Side-chain edits in a nanobody directed at a YdbC family protein

The surface covered by the binder was a stretch of β-strand near the N-terminus of a YdbC family protein from Eubacteriales, together with a nearby loop. The binder was a 125-residue nanobody. All structures and binding effects described here were computed estimates and would need confirmation by experiment.

Target sequence: MRIESEITECVAVLSMNEKTGWQKELNYVSWGGDPPKLDIRDWAPDHEKAGRGARLTKAEAKRLREALEEMDLED

Starting nanobody: QVQLVESGGGSVQAGGSLRLSCAASGTTSSINLVGWFRQAPGKEREGVAALIIGNGNTYYADSVKGRFTVSLDNAKNTVYLQMNSLKPEDTALYYCAASDRRIGVVRKPSSYDYWGQGTQVTVSA

The two are predicted to dock like this:
């Protein structure tokens, strides 16, 4: 069953597939009218289709920030 | 080659409103992200608002949500920042910025390639 989504705030475009136009994005998203949550997800062009992703609570996002902050991502 | 020129800054009493304009010229057809930043003396430049061209998605800093609105007039290549219910803490030099990149963090200055000279906004108590 499809649940309607609304992107309420754009935070980042993390990557894009130049051939398909799909983008991995970080947004605040409301699903089915629920309060917006932070969301990392693949999106089709023009946000026609929501792909695979994960919703994060504020607490999960804080812990993710802590984990990433200590990593060497320059390889 | 993109040039950005801000205007509309000035002095206003708390509770007042200002509308900033950012006129873009040059090869503007490649621009896909526009944003407004501000910097108060002794503070780091912070993202205020941004708009992704094409899909119309926006970003607002928590401190300005509900008070500021970013918009685009495509025919005039002009981005606006409507600032309502201004507070003394909104006092800063406001910059318009733009990017022709598709990847980036919307609130970070490093995501933007082109910058205006800035326009001063001063809000008195």
């Amino acid at each position: 069953m499809r649940i309607e989504s609304e992107i309420t705030e754009c935070v980042a475009v993390l990557s894009m597939n130049e051939k398909t136009g799909w983008q991995k994005e970080l947004n605040y998203v409301s699903w089915g009218g629920d309060p917006p949550k932070l969301d990392i997800r693949d999106w089709a062009p023009d946000h026609e289709k929501a792909g695979r992703g994960a919703r994060l609570t504020k607490a999960e996002a804080k812990r993710l920030r802590e984990a990433l902050e200590e990593m060497d991502l320059e390889d | 080659q993109v040039q950005l020129v801000e205007s509309g800054g000035g002095s206003v009493q708390a509770g007042g409103s200002l509308r900033l304009s950012c006129a873009a010229s040059g090869t503007t057809s490649s621009i896909n992200l526009v944003g407004w930043f501000r910097q108060a003396p002794g503070k780091e430049r912070e993202g205020v608002a941004a708009l992704i061209i094409g899909n119309g998605n926006t970003y607002y800093a928590d401190s300005v949500k509900g008070r500021f609105t970013v918009s685009l007039d495509n025919a005039k290549n002009t981005v606006y920042l409507q600032m309502n219910s201004l507070k003394p803490e909104d006092t800063a030099l406001y910059y318009c910025a733009a990017s022709d990149r598709r990847i980036g963090v919307v609130r970070k200055p490093s995501s933007y390639d082109y910058w205006g000279q800035g326009t001063q906004v001063t809000v008195s108590a």

Residues were numbered sequentially along each chain, without an antibody numbering scheme. The nanobody's CDR3, from R102 to V106, lay along target residues C10 to M16. Its CDR2 met target E9, C10 and H47, and framework K65 formed a salt bridge with target E9. Each step edited the parent, meaning the best design so far, and was compared with it. All edits were in the nanobody.

After V105A in CDR3, the predicted affinity for the target was lower. The valine had rested against target A12, and the variant could not be placed reliably on the target. Removing two methyl groups probably left too little side chain to cover the small alanine opposite. The edit was dropped.

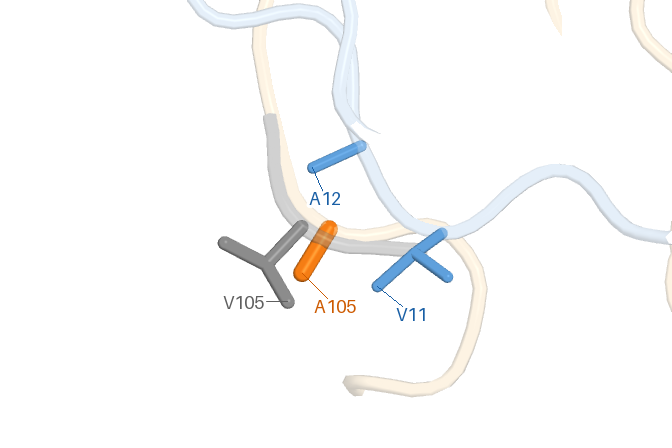
V105A near target V11 and A12, with the old side chain in gray, the new one in orange and target residues in blue. In every panel, a dashed line is a polar contact in that particular model; a bond that most other predictions lack is treated as absent in the text.

Given I52F+N55Q+T58V in CDR2, the variant was expected to roughly equal the parent in binding. F52 kept the contact with target C10 and also reached V13, while Q55 moved from target H47 to D46. V58 retained the hydrogen bond to target C10, which involves only backbone atoms. With no net gain, the parent stayed.

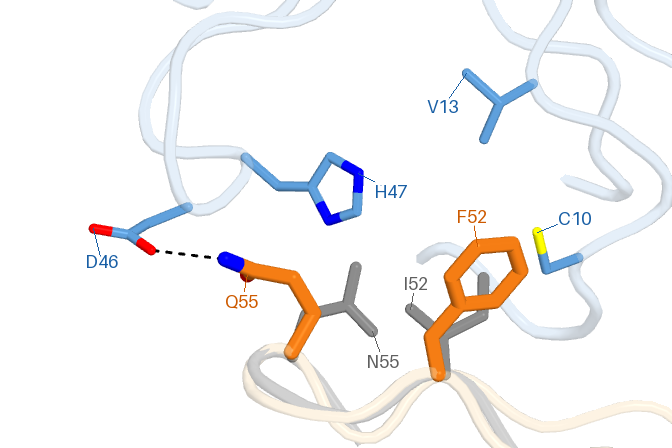
I52F and N55Q with target C10, V13, D46 and H47.

In the Y59T+I103P+G104R variant, the modelled interaction was weakened, and no dependable pose emerged. In the parent, Y59 had touched target E9, I103 had covered L14 and S15, and the G104 backbone had bonded to V13. Proline may have distorted this paired segment, but the three effects could not be separated. None was kept.

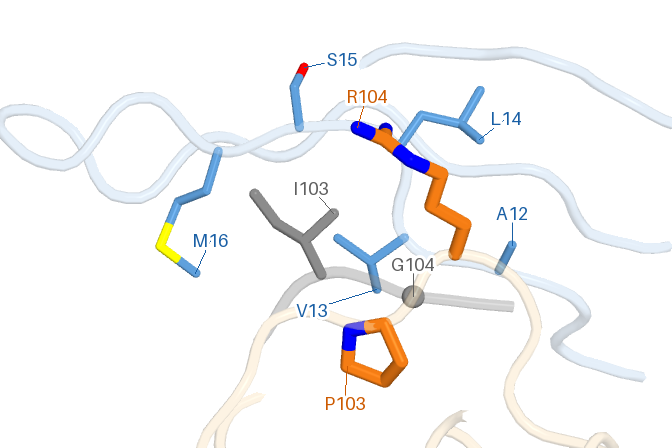
I103P and G104R beside target A12 to M16.

After V106P, the computed affinity fell and the binding position became uncertain. V106 had packed against target C10 and V11 and made a backbone hydrogen bond with V11. Proline lacks an amide hydrogen and restricts the backbone, so it probably disrupted the strand pairing. Valine was retained.

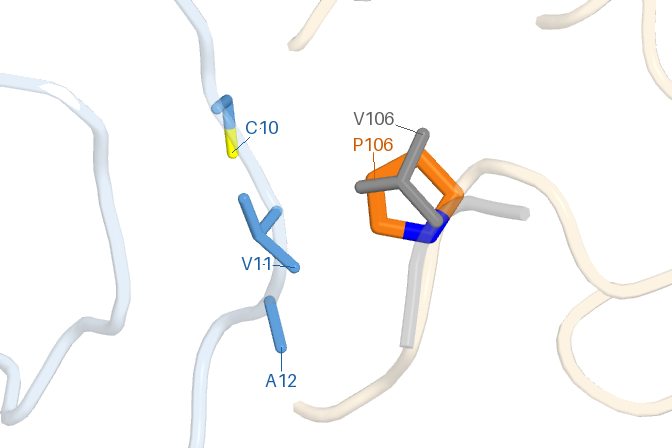
V106P opposite target C10, V11 and A12.

Given R102Y+I103S+V106I, the variant was expected to fall short of the parent and was set aside. The original residues had contacted target M16, L14 and S15, and C10 and V11, respectively. Serine offers less nonpolar surface and isoleucine needs more room than valine, but without a reliable pose neither explanation could be checked.

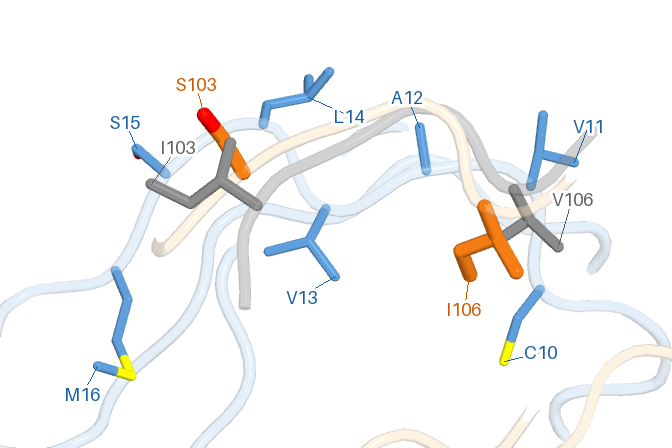
V106I and I103S along target C10 to M16.

In the R102Y+V105I+V106I variant, the predicted interaction was weakened, again without a settled pose, and the parent stayed. I103 was intact here, yet the outcome was similar. This cast suspicion on the two edits shared with the previous step, R102Y at target M16 and V106I at C10 and V11, without isolating either.

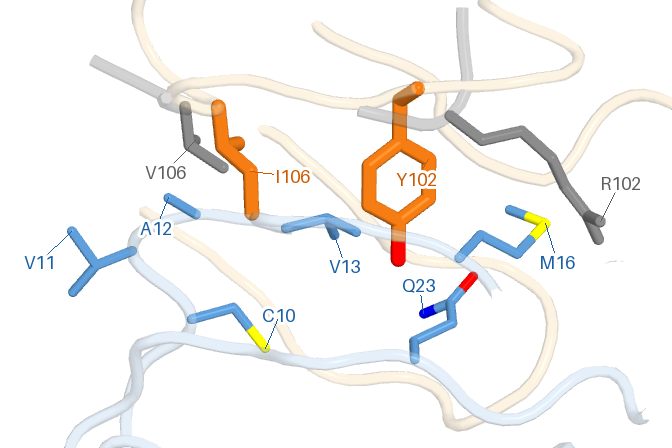
V106I and R102Y with target C10 to V13, M16 and Q23.

After N57Y+V105A, the predicted affinity was lower, no trustworthy pose was found, and both edits were dropped. N57 in CDR2 had only grazed target I7, C10 and H47. Since V105A was already unfavorable alone, the result said little about the tyrosine.

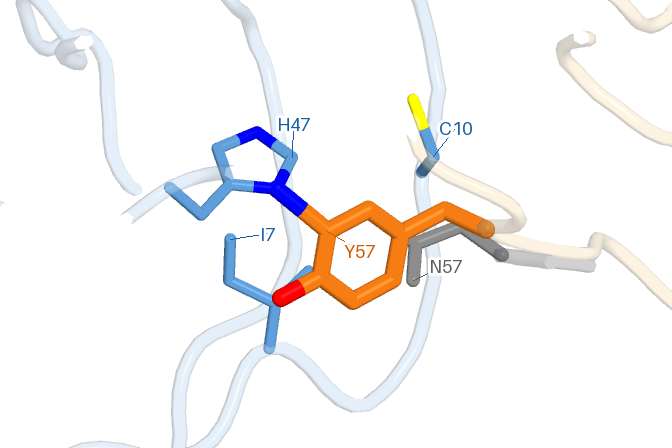
N57Y near target I7, C10 and H47.

Given I52L+Y59V+G104L, the variant was expected to bind less well than the parent and was not kept. The edited positions had met target C10, E9 and V13, respectively. The variant had no well-defined pose, so its contacts could not show which edit mattered.

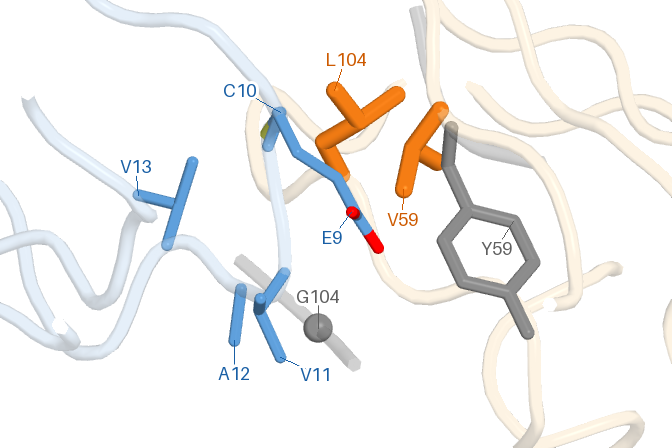
G104L and Y59V beside target E9 to V13, with the variant laid onto the parent's pose.

In the Y59M variant, the modelled interaction was about preserved. The flexible methionine kept the contact with target E9 and added C10. Elsewhere, nanobody R107 gained a salt bridge with target E9, while I103 lost its contact with L14. The aromatic ring appeared dispensable, but the parent was not replaced.

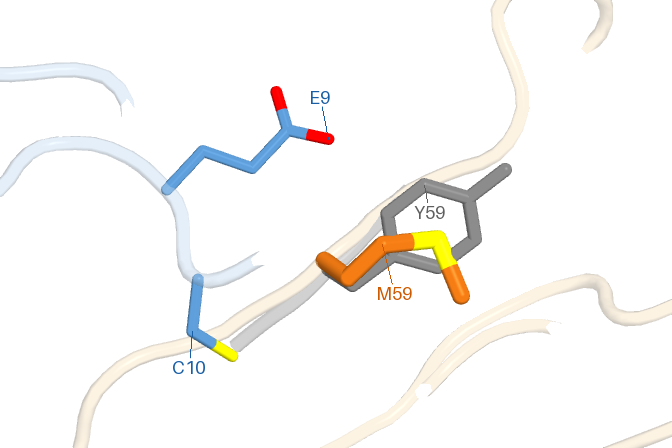
Y59M with target E9 and C10.

After G104W, the predicted affinity was higher. Glycine had offered only a backbone hydrogen bond to target V13. Tryptophan kept that bond and laid its side chain against target V11, A12 and V13. Its broad ring probably buried nonpolar surface that glycine had left exposed. Bulk alone may not suffice, since arginine and leucine had fared poorly here, although only alongside other edits. This variant became the parent.

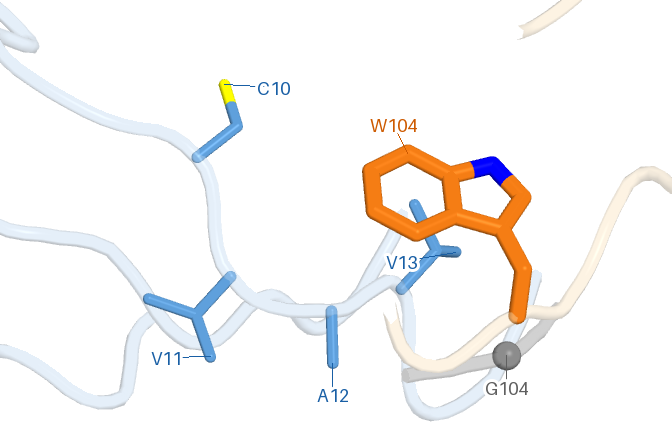
G104W against target C10 to V13.

Given W104G+V105I+K108L, the variant was expected to fall far short of the parent, and it had no reliable pose. The reversion removed the ring covering target V11 to V13, which likely explained part of the loss. Contributions from V105I, opposite target A12, or from K108L, where the lysine had made no consistent contact, could not be excluded. The parent stayed.

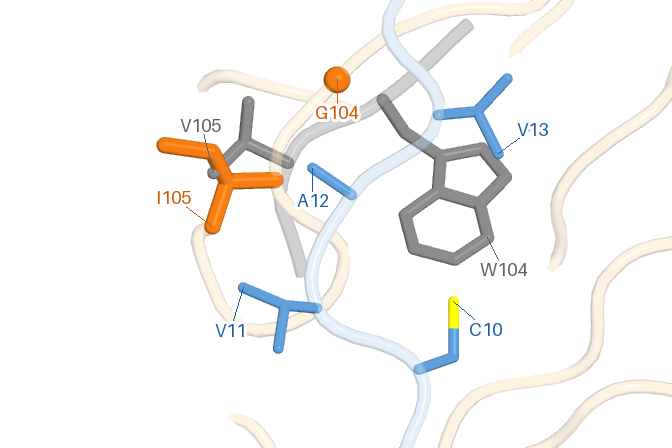
W104G and V105I beside target C10 to V13.

In the T58A+V106P variant, the computed interaction was greatly weakened and the pose was unresolved. T58 and V106 had made backbone hydrogen bonds with target C10 and V11, respectively. Alanine can in principle keep such a bond, so the proline, already harmful alone, was the likelier cause. Both were dropped.

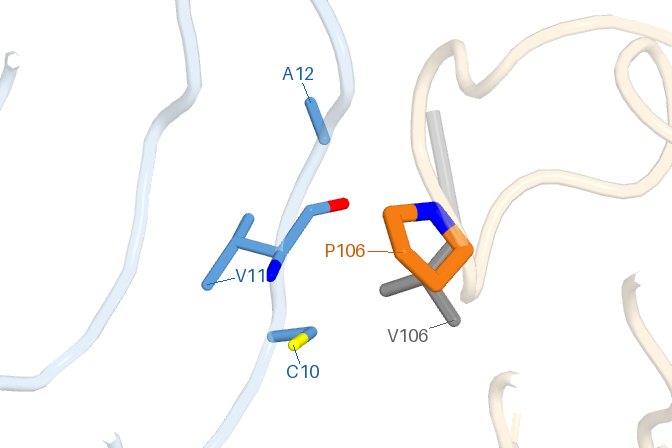
V106P near target C10, V11 and A12, with the variant laid onto the parent's pose.

After N57Y+Y59M, the predicted affinity rose, and both edits were carried forward. N57 had packed only against target C10, whereas the larger Y57 spanned I7, C10 and H47. Position 59 brushed target E9 and C10 both before and after, and the T58 backbone bond to C10 was lost. The wider reach of tyrosine was a plausible source of the gain, but Y59M had been tested alone only on an earlier parent.

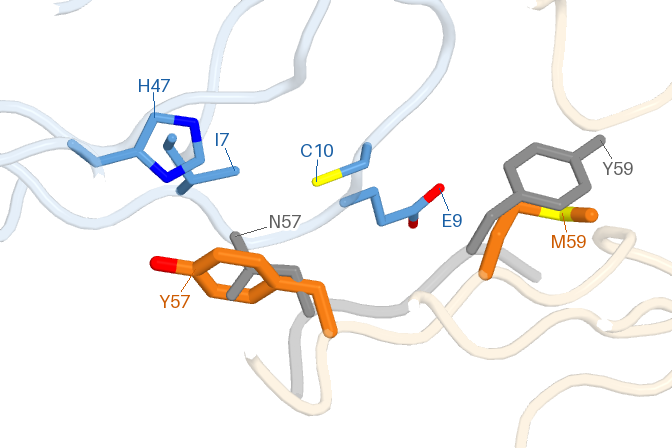
N57Y and Y59M with target I7, E9, C10 and H47.

Given V105I, the variant was expected to roughly match the parent, which remained in place. Isoleucine contacted target A12 just as valine had. Both are β-branched and suit an extended backbone, and the extra carbon appeared to add little.

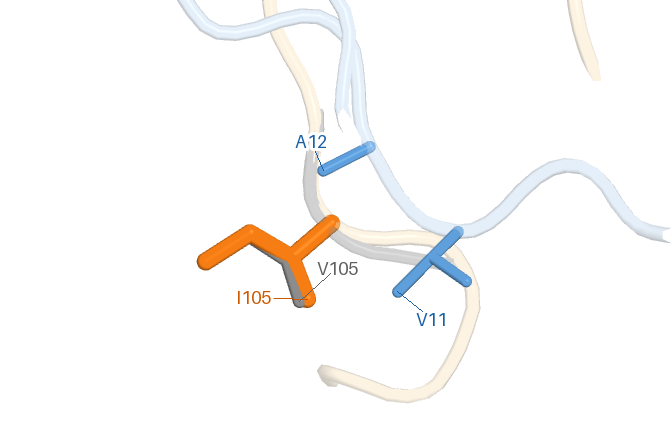
V105I opposite target V11 and A12.

In the I52M+R102F+I103N variant, the predicted interaction was weakened. M52 still touched target C10 and F102 still touched M16. However, the polar N103 only skimmed target V13 to S15, where isoleucine had packed against S15, and V105 lost its contact with A12. The T58 backbone bond returned, and M59 and R107 engaged target E9. Looser CDR3 packing may have outweighed these gains, and the edits were discarded.

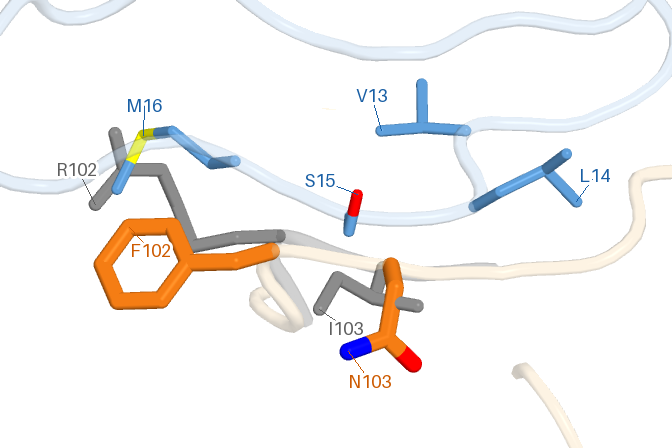
I103N and R102F along target V13 to M16.

After Y57V+R102H+V105A, the computed affinity was lower, and the parent stayed. V57 kept target I7 and C10 but traded H47 for E9, H102 remained on M16, and A105 made only slight contact with V11 and A12. Hydrogen bonds gained from N55 to target H47 and from T58 to C10, and a W104 contact with C10, did not compensate. The loss was consistent with the earlier V105A result, though not attributable to that edit alone.

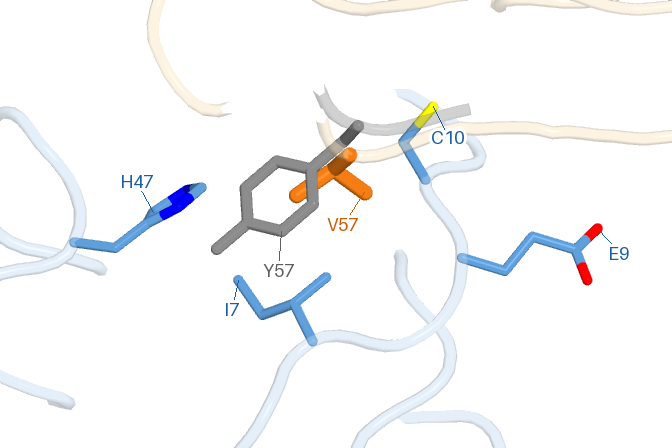
Y57V with target I7, E9, C10 and H47.

Given Y57H+R102P+V106D, the variant was expected to bind far less well, and it was dropped. No credible pose replaced the parent's contacts from Y57 to target I7, C10 and H47, from R102 to M16, and from V106 to V11. A charge facing the nonpolar V11 and a proline at the end of the paired segment were both plausible causes.

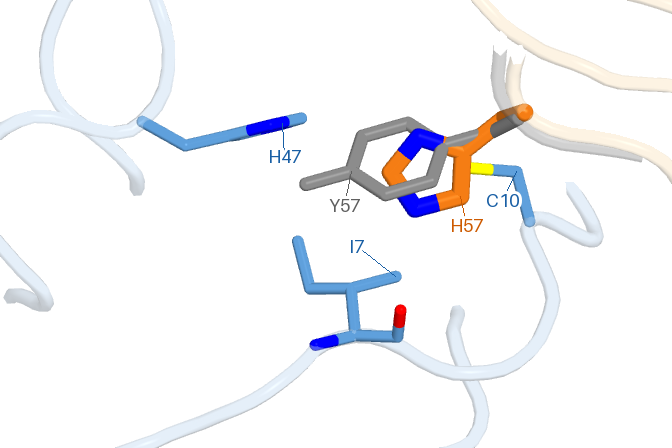
Y57H near target I7, C10 and H47, with the variant laid onto the parent's pose.

In the I52V+Y57S+V105I variant, the modelled interaction was strengthened, and all three edits were kept. V52 stayed on target C10, S57 retained C10 but gave up I7 and H47, and I105 only lightly touched V11 and A12. N55 settled against target H47, M59 packed on E9 and the T58 backbone bond to C10 returned, while W104 lost V11. Smaller side chains may have let CDR2 sit closer to the strand, although no single edit could be credited. A large ring at 57 was evidently not required.

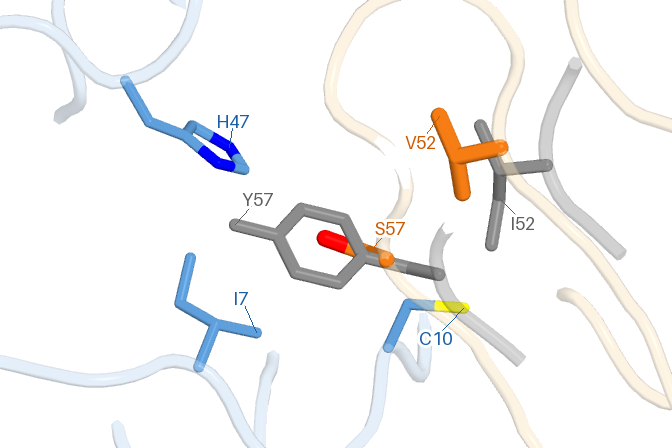
Y57S and I52V with target I7, C10 and H47.

This last variant was the best design overall. It carried I52V+N57S+Y59M+G104W+V105I, had a confidently modelled interface, and was predicted to bind far better than the starting nanobody.

Final nanobody: QVQLVESGGGSVQAGGSLRLSCAASGTTSSINLVGWFRQAPGKEREGVAALVIGNGSTMYADSVKGRFTVSLDNAKNTVYLQMNSLKPEDTALYYCAASDRRIWIVRKPSSYDYWGQGTQVTVSA

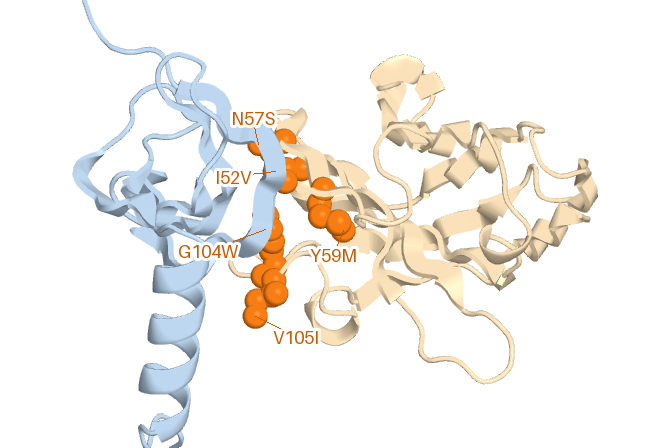
The final complex, with the target in pale blue, the binder in pale orange and side chains that differ from the start as orange spheres.

Overall, the predictions favored a binder that pairs its backbone with the target strand, through T58 to C10, V106 to V11 and W104 to V13, and covers that strand with nonpolar side chains. Tryptophan at 104 was the only edit shown to help on its own. The favored residues beside it were valine or isoleucine at 105, valine at 106, isoleucine at 103 over target V13 to S15, and arginine at 102 against M16, although 102 and 103 were never edited alone. CDR2 was more tolerant, and did best with compact V52 and S57 at target C10, N55 at H47 and M59 at E9, whose negative charge was met by nanobody K65 and R107. The predictions argued most clearly against proline at 106, alanine at 105 and a return to glycine at 104, and less firmly against polar residues at 103 or a charge at 106.